User: An arginine sits amid the helical site on this target, an LXG domain-containing protein from Ligilactobacillus equi, and I have an antibody Fv directed at it.

Target: MAKRANLGIYMRTLSQVIDTTEQMGERLNPYFEDVKAQTQGQKELTAEDFATIQKNFHDGVVLYEANAKGLAEVQAPIQVIGMHKLLVAAYRDFYQGCVQMDASLDYQAHSVDQATFEAAEDQQTQAMDKVSSQVQRILRKLM

Starting Fv: VH: EVQLLESGGGLVQPGGSLRLSCAASGFTLSDYTMNWVRQAPGKGLEWVSSIEVSSDHIYYADSVKGRFTISRDNSKNTLYLQMNSLRAEDTAVYYCAGLDKKTNEEVWGQGTTVTVSS VL: DIQMTQSPSSLSASVGDRVTITCRSSQRAILSINWYQQKPGKAPKLLIFVAFVLESGVPSRFRGSGSETDFTLTISGLQPEDSATYYCQQDRNKSQTFGGGTKVEIK

This is the structural model for those sequences.
Amino acid sequence: MAKRANLGIYMRTLSQVIDTTEQMGERLNPYFEDVKAQTQGQKELTAEDFATIQKNFHDGVVLYEANAKGLAEVQAPIQVIGMHKLLVAAYRDFYQGCVQMDASLDYQAHSVDQATFEAAEDQQTQAMDKVSSQVQRILRKLM
Amino acid sequence: EVQLLESGGGLVQPGGSLRLSCAASGFTLSDYTMNWVRQAPGKGLEWVSSIEVSSDHIYYADSVKGRFTISRDNSKNTLYLQMNSLRAEDTAVYYCAGLDKKTNEEVWGQGTTVTVSS
Amino acid sequence: DIQMTQSPSSLSASVGDRVTITCRSSQRAILSINWYQQKPGKAPKLLIFVAFVLESGVPSRFRGSGSETDFTLTISGLQPEDSATYYCQQDRNKSQTFGGGTKVEIK
Repeated sequence: MAKRANLGIYMRTLSQVIDTTEQMGERLNPYFEDVKAQTQGQKELTAEDFATIQKNFHDGVVLYEANAKGLAEVQAPIQVIGMHKLLVAAYRDFYQGCVQMDASLDYQAHSVDQATFEAAEDQQTQAMDKVSSQVQRILRKLM
Repeated sequence: EVQLLESGGGLVQPGGSLRLSCAASGFTLSDYTMNWVRQAPGKGLEWVSSIEVSSDHIYYADSVKGRFTISRDNSKNTLYLQMNSLRAEDTAVYYCAGLDKKTNEEVWGQGTTVTVSS
Repeated sequence: DIQMTQSPSSLSASVGDRVTITCRSSQRAILSINWYQQKPGKAPKLLIFVAFVLESGVPSRFRGSGSETDFTLTISGLQPEDSATYYCQQDRNKSQTFGGGTKVEIK
């Protein structure tokens, strides 16, 4: 007998992923802007700046990985199984973009691979648009 | 049967200290996110503090930050609230409550009364 | 801290009536809103979490709705045992805030 989805568990998981993703995005945005400014020649970041960025970007990668795993593991209500699968894929793509962005920084040399950074930014932006779209579709269906 | 039982309330003067205890039975306290919630006489509910399953995640209401400390002892299955520098506005019934986010099970104690008065 | 503005502060209604309680968050709470019922001398009881999902054992006459900043609790077909004070609460991770409460009395 197949295991049935629990609406309460699903919605609590979805709500937590939404909340923590937004909160981490707000936390990381000033560091992202600093790195972007350096790639454009508008700012020169110090060794202390890179150490702070490294800590914050690492924390973000850890959180987004946990969220991606939590979304993949939770059982979705049958009414939204298709939308949920698309959400999982988009969130994983977002997470992979975050990993790539962290990898674009050389924390020892205090430098940034601009091409990798920009590709990672594009991947995160496109993936998050898909995440947002699927969340809205799921909420419209279940609420 | 799952239960929470608060103790340690009483009458105290402003500036004084109290430690509240919340003993859990029928479940393992470390599996739950634990909260203190208070209610002043004739007033509404006010969240005070939370401690998540991981002890690294502790939160306080602004009104108590720096004065109150939440903790738990998993070997005794007991939650604590250390209250220092007490003020008249801390007068309330203090509830402990636990939420298991995996099962949505929520458990509340019946409260212990703290009165801060000259 | 996020502020929760709950209205009305009290209401009086008859058995069978439909009553609505509203709660507005000062900041986006998305879906992280809960509703509690409290009877005199008792601890609060969770009715609704994640804005709209009923806790186990809660009668279907209770319904939560809304999103982001504006949330409602509706009781359809008010019963004598629904006489209580109702609180909304946001629990968006790092801090929590209760609304001021709504006392529901039966005429």

How does the antibody meet that arginine?

Model: With each chain numbered sequentially, it is target R12. Heavy-chain L99 and K101 and light-chain F49 and V50 pack against it, while heavy-chain N104 forms a hydrogen bond. Nothing here is assayed: all structures and binding effects are model predictions. Each variant is compared with the template, the best design so far.

User: What do light-chain L31S and D91I do together?

Model: They are predicted to weaken binding greatly. In the template, L31 in CDR-L1 lies against target M11, S15 and L139, while D91 in CDR-L3 has no steady partner. The variant cannot be placed reliably. Losing leucine's hydrophobic surface may matter, but either mutation could be responsible.

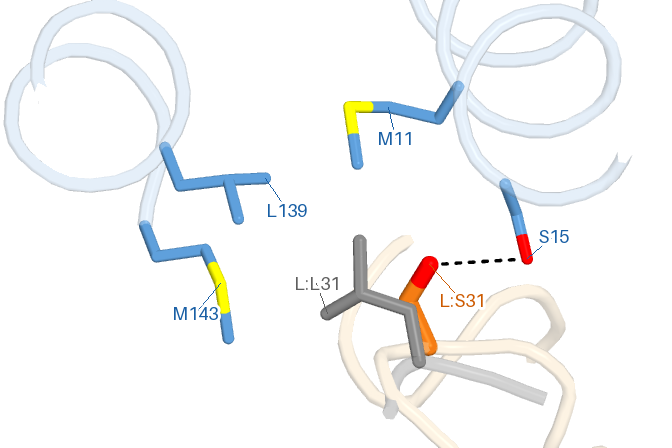
Light-chain L31S beside target M11, S15, L139 and M143, with the old side chain gray, the new one orange and target residues blue. Only one of the repeated predictions is pictured each time, with dashes for its possible hydrogen bonds; the text counts only contacts that most of the models share.

User: And light-chain F49D, in the framework?

Model: The predicted effect is negative. Phenylalanine covers target G8 and R12, whereas aspartate forms a salt bridge to R12, as light-chain D91 now does too. Charge pairing apparently cannot replace a broad ring against the helix.

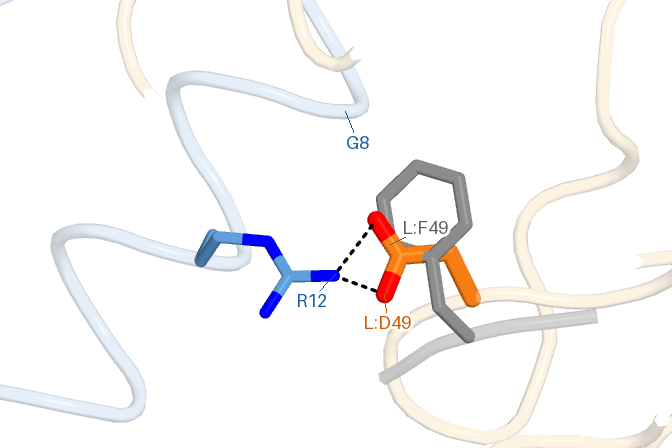
Light-chain F49D with target G8 and R12.

User: What about light-chain F52L, in CDR-L2?

Model: It is expected to reduce affinity sharply. The ring spans target M11, L142 and M143, but leucine reaches only M143. Light-chain V53 picks up target G8 and light-chain S67 picks up M143, without compensating. This hydrophobic patch seems to need the larger side chain.

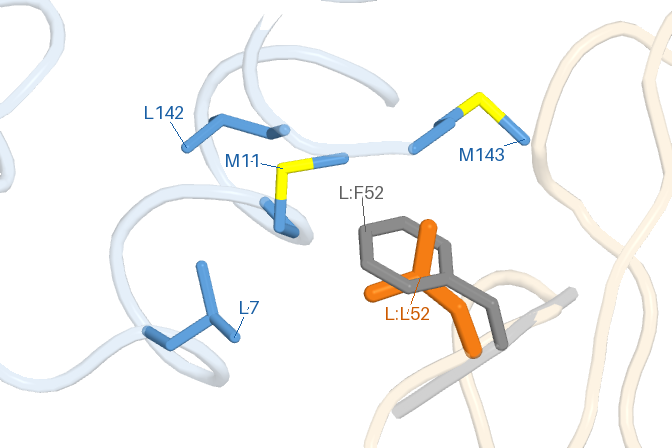
Light-chain F52L with target L7, M11, L142 and M143.

User: How does light-chain A29G fare?

Model: It is computed to be unfavorable. Neither version of this CDR-L1 residue holds a steady target contact. However, light-chain R28 loses its salt bridge to target E22, while heavy-chain N104 gains a hydrogen bond to the target G8 backbone. Glycine may make the loop too flexible.

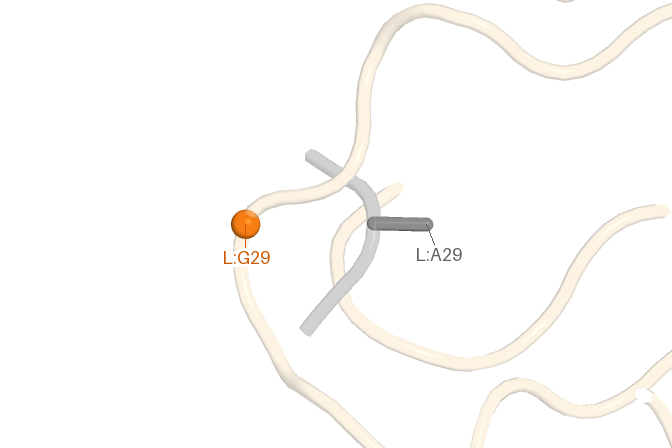
Light-chain A29G, with the old binder laid onto the new pose and no target residue near enough to draw.

User: Suppose light-chain R28F comes with F52D?

Model: The pair is predicted to destabilize the complex severely. R28F removes the charge that pairs with target E22, and F52D puts a carboxylate where the ring meets target M11, L142 and M143. Both are plausible costs, but they cannot be separated, and no dependable pose emerges.

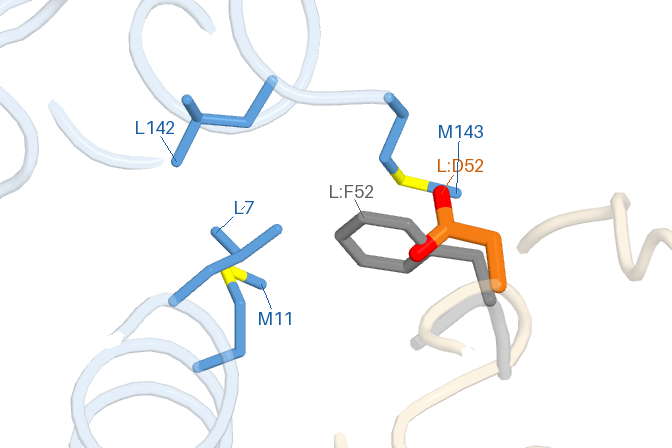
Light-chain F52D near target L7, M11, L142 and M143, with the variant laid onto the earlier design's pose.

User: And light-chain L31P with F52H?

Model: The predicted effect is strongly negative. Both original residues touch target M11 and the hydrophobic patch around it. Proline restricts the backbone, and histidine is smaller and more polar than phenylalanine. The variant's placement is uncertain, so either or both may be to blame.

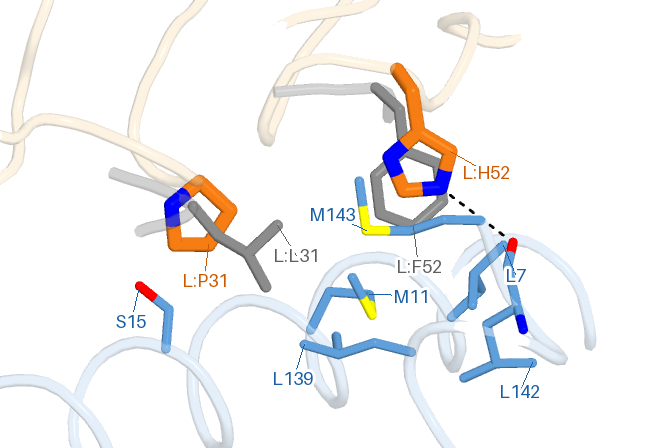
Light-chain L31P and F52H with target L7, M11, S15, L139, L142 and M143.

User: What does light-chain F49Y do?

Model: It is expected to leave affinity essentially unchanged. Tyrosine rests on target G8 and R12 just as phenylalanine does, and its hydroxyl adds no evident interaction. The starting design remains the template.

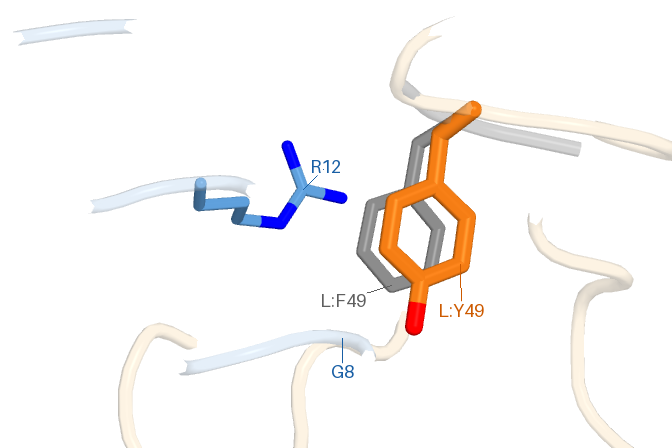
Light-chain F49Y with target G8 and R12.

User: How about heavy-chain T103I with light-chain I30F?

Model: Together they are predicted to strengthen binding, and both enter the template. In CDR-L1, I30 touches only target I18, while F30 extends across S15, I18, V135 and L139. In CDR-H3, T103 has no steady contact and I103 just grazes target I9. Light-chain R92 also gains packing against target Q23. The ring's wider coverage is a plausible explanation, though neither mutation is tested alone.

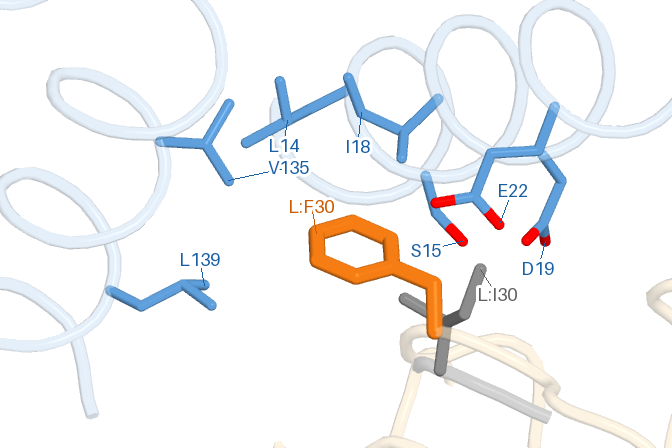
Light-chain I30F with target L14, S15, I18, D19, E22, V135 and L139.

User: What happens with light-chain A29I?

Model: It is computed to be favorable and is carried forward. Alanine only brushes target D19, and isoleucine has no steady target contact, so the contacts do not explain the gain. Given the glycine result, a bulkier side chain may help hold CDR-L1 in shape.

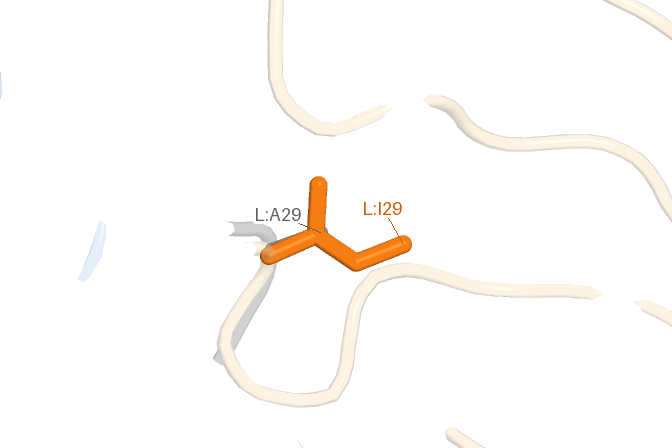
Light-chain A29I, with no target residue near enough to draw.

User: And heavy-chain L99R with light-chain F49V?

Model: This variant is expected to reduce affinity. The new CDR-H3 arginine still packs against target R12, as leucine does, but brings like charges together. Valine gives up the ring's contact with target G8 and hardly reaches R12. Light-chain L31 also loses target M143. Repulsion and lost packing could each contribute.

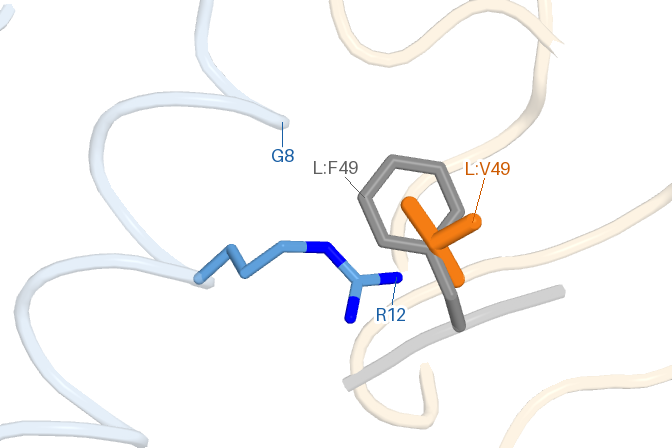
Light-chain F49V with target G8 and R12.

User: What of heavy-chain E105R?

Model: The predicted effect is neutral, so the template keeps E105. Neither side chain at this CDR-H3 position engages the target steadily, which probably explains why reversing the charge matters so little.

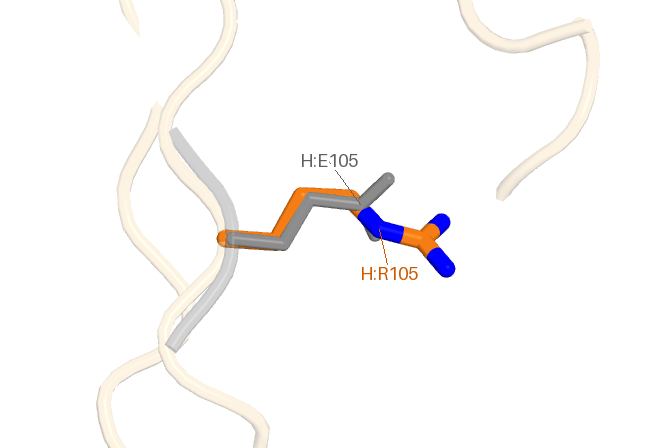
Heavy-chain E105R, with no target residue near enough to draw.

User: How does light-chain R92Y, in CDR-L3, turn out?

Model: It is predicted to stabilize the complex and joins the template. Arginine packs against target D19 and forms salt bridges to D19 and E22. Tyrosine gives up those bridges, packs against D19 and Q23, and keeps the backbone hydrogen bond to Q23. Light-chain F30 shifts from target S15, V135 and L139 to E22, while light-chain V50 gains target S15 and heavy-chain N104 gains target G8. Exposed salt bridges compete with water, so the rearranged packing may be worth more.

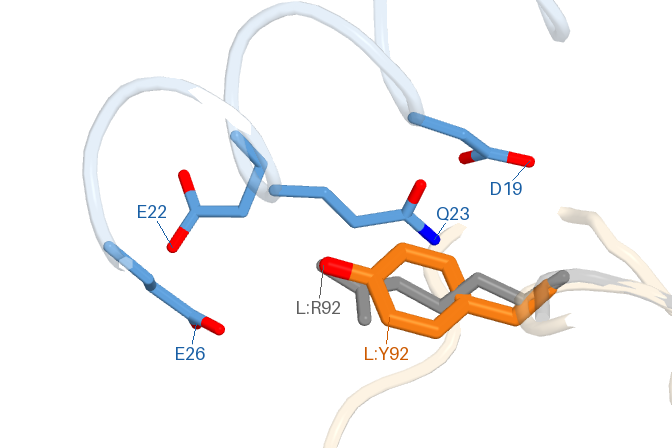
Light-chain R92Y with target D19, E22, Q23 and E26.

User: What about heavy-chain N104L?

Model: It is computed to be unfavorable. This CDR-H3 asparagine touches target G8 and hydrogen-bonds to R12. Leucine packs against G8, I9 and R12 but cannot make that bond. Heavy-chain K101 also loses R12, and light-chain F30 trades target E22 for S15 and L139. A polar partner for R12 seems more useful here than extra hydrophobic contact.

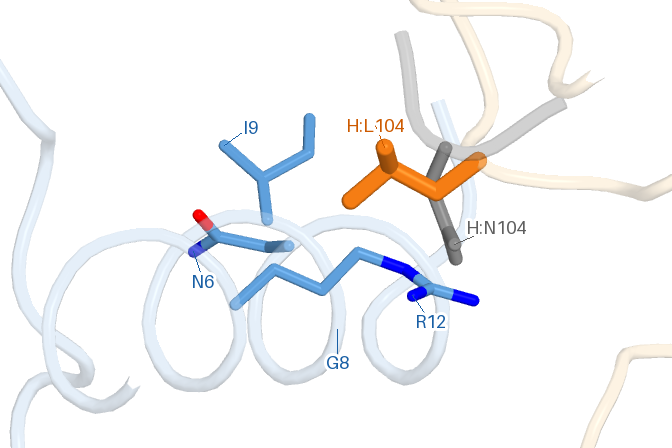
Heavy-chain N104L with target N6, G8, I9 and R12.

User: And light-chain F49P?

Model: It is predicted to weaken binding. Proline loses the ring's contact with target G8 and scarcely meets R12. Heavy-chain K101 leaves R12, light-chain V50 leaves target S15, and light-chain F30 moves from target E22 back to S15, V135 and L139. As with the other substitutions here, the result suggests a preference for an aromatic ring.

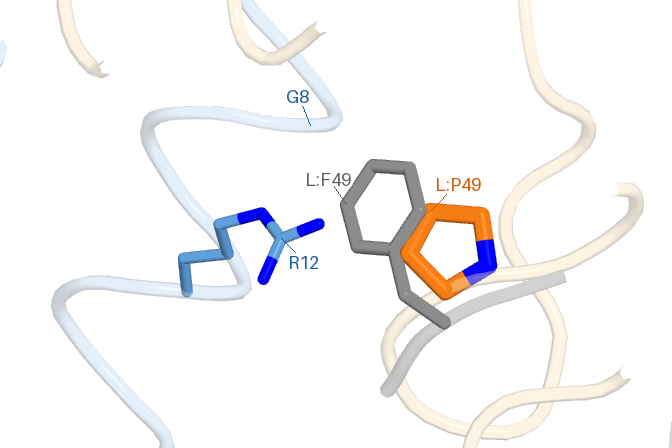
Light-chain F49P with target G8 and R12.

User: Which design comes out best overall?

Model: The one carrying heavy-chain T103I and light-chain A29I, I30F and R92Y. It is expected to bind far more strongly than the starting Fv, and its interface is modelled with confidence.

Final Fv: VH: EVQLLESGGGLVQPGGSLRLSCAASGFTLSDYTMNWVRQAPGKGLEWVSSIEVSSDHIYYADSVKGRFTISRDNSKNTLYLQMNSLRAEDTAVYYCAGLDKKINEEVWGQGTTVTVSS VL: DIQMTQSPSSLSASVGDRVTITCRSSQRIFLSINWYQQKPGKAPKLLIFVAFVLESGVPSRFRGSGSETDFTLTISGLQPEDSATYYCQQDYNKSQTFGGGTKVEIK

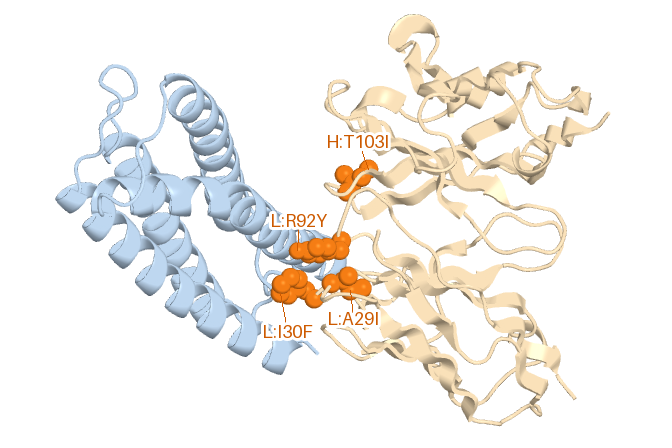
The whole final complex, with the target pale blue, the binder pale orange and side chains that differ from the start as orange spheres.

User: So what does this target want from a binder?

Model: The predictions favor aromatic and hydrophobic packing along its helices, supported by hydrogen bonds. Around target G8 and R12, they favor phenylalanine or tyrosine at light-chain 49 and a hydrogen-bonding side chain at heavy-chain 104, with heavy-chain L99 and K101 alongside.

The target patch of L7, M11, L139, L142 and M143 suits light-chain F52, flanked by the nonpolar L31, V50 and V53. Toward target I18, D19, E22 and Q23, the best design places light-chain F30 and Y92, while light-chain S32 hydrogen-bonds to target S15 and D19. Isoleucine is preferred at light-chain 29, perhaps as loop support.

The predictions argue against shrinking the rings at light-chain 49 or 52, glycine at light-chain 29, and leucine at heavy-chain 104. Paired mutations also suggest caution with serine or proline at light-chain 31 and arginine at heavy-chain 99. Even beside charged target residues, a salt bridge is not computed to be worth giving up a well-placed ring.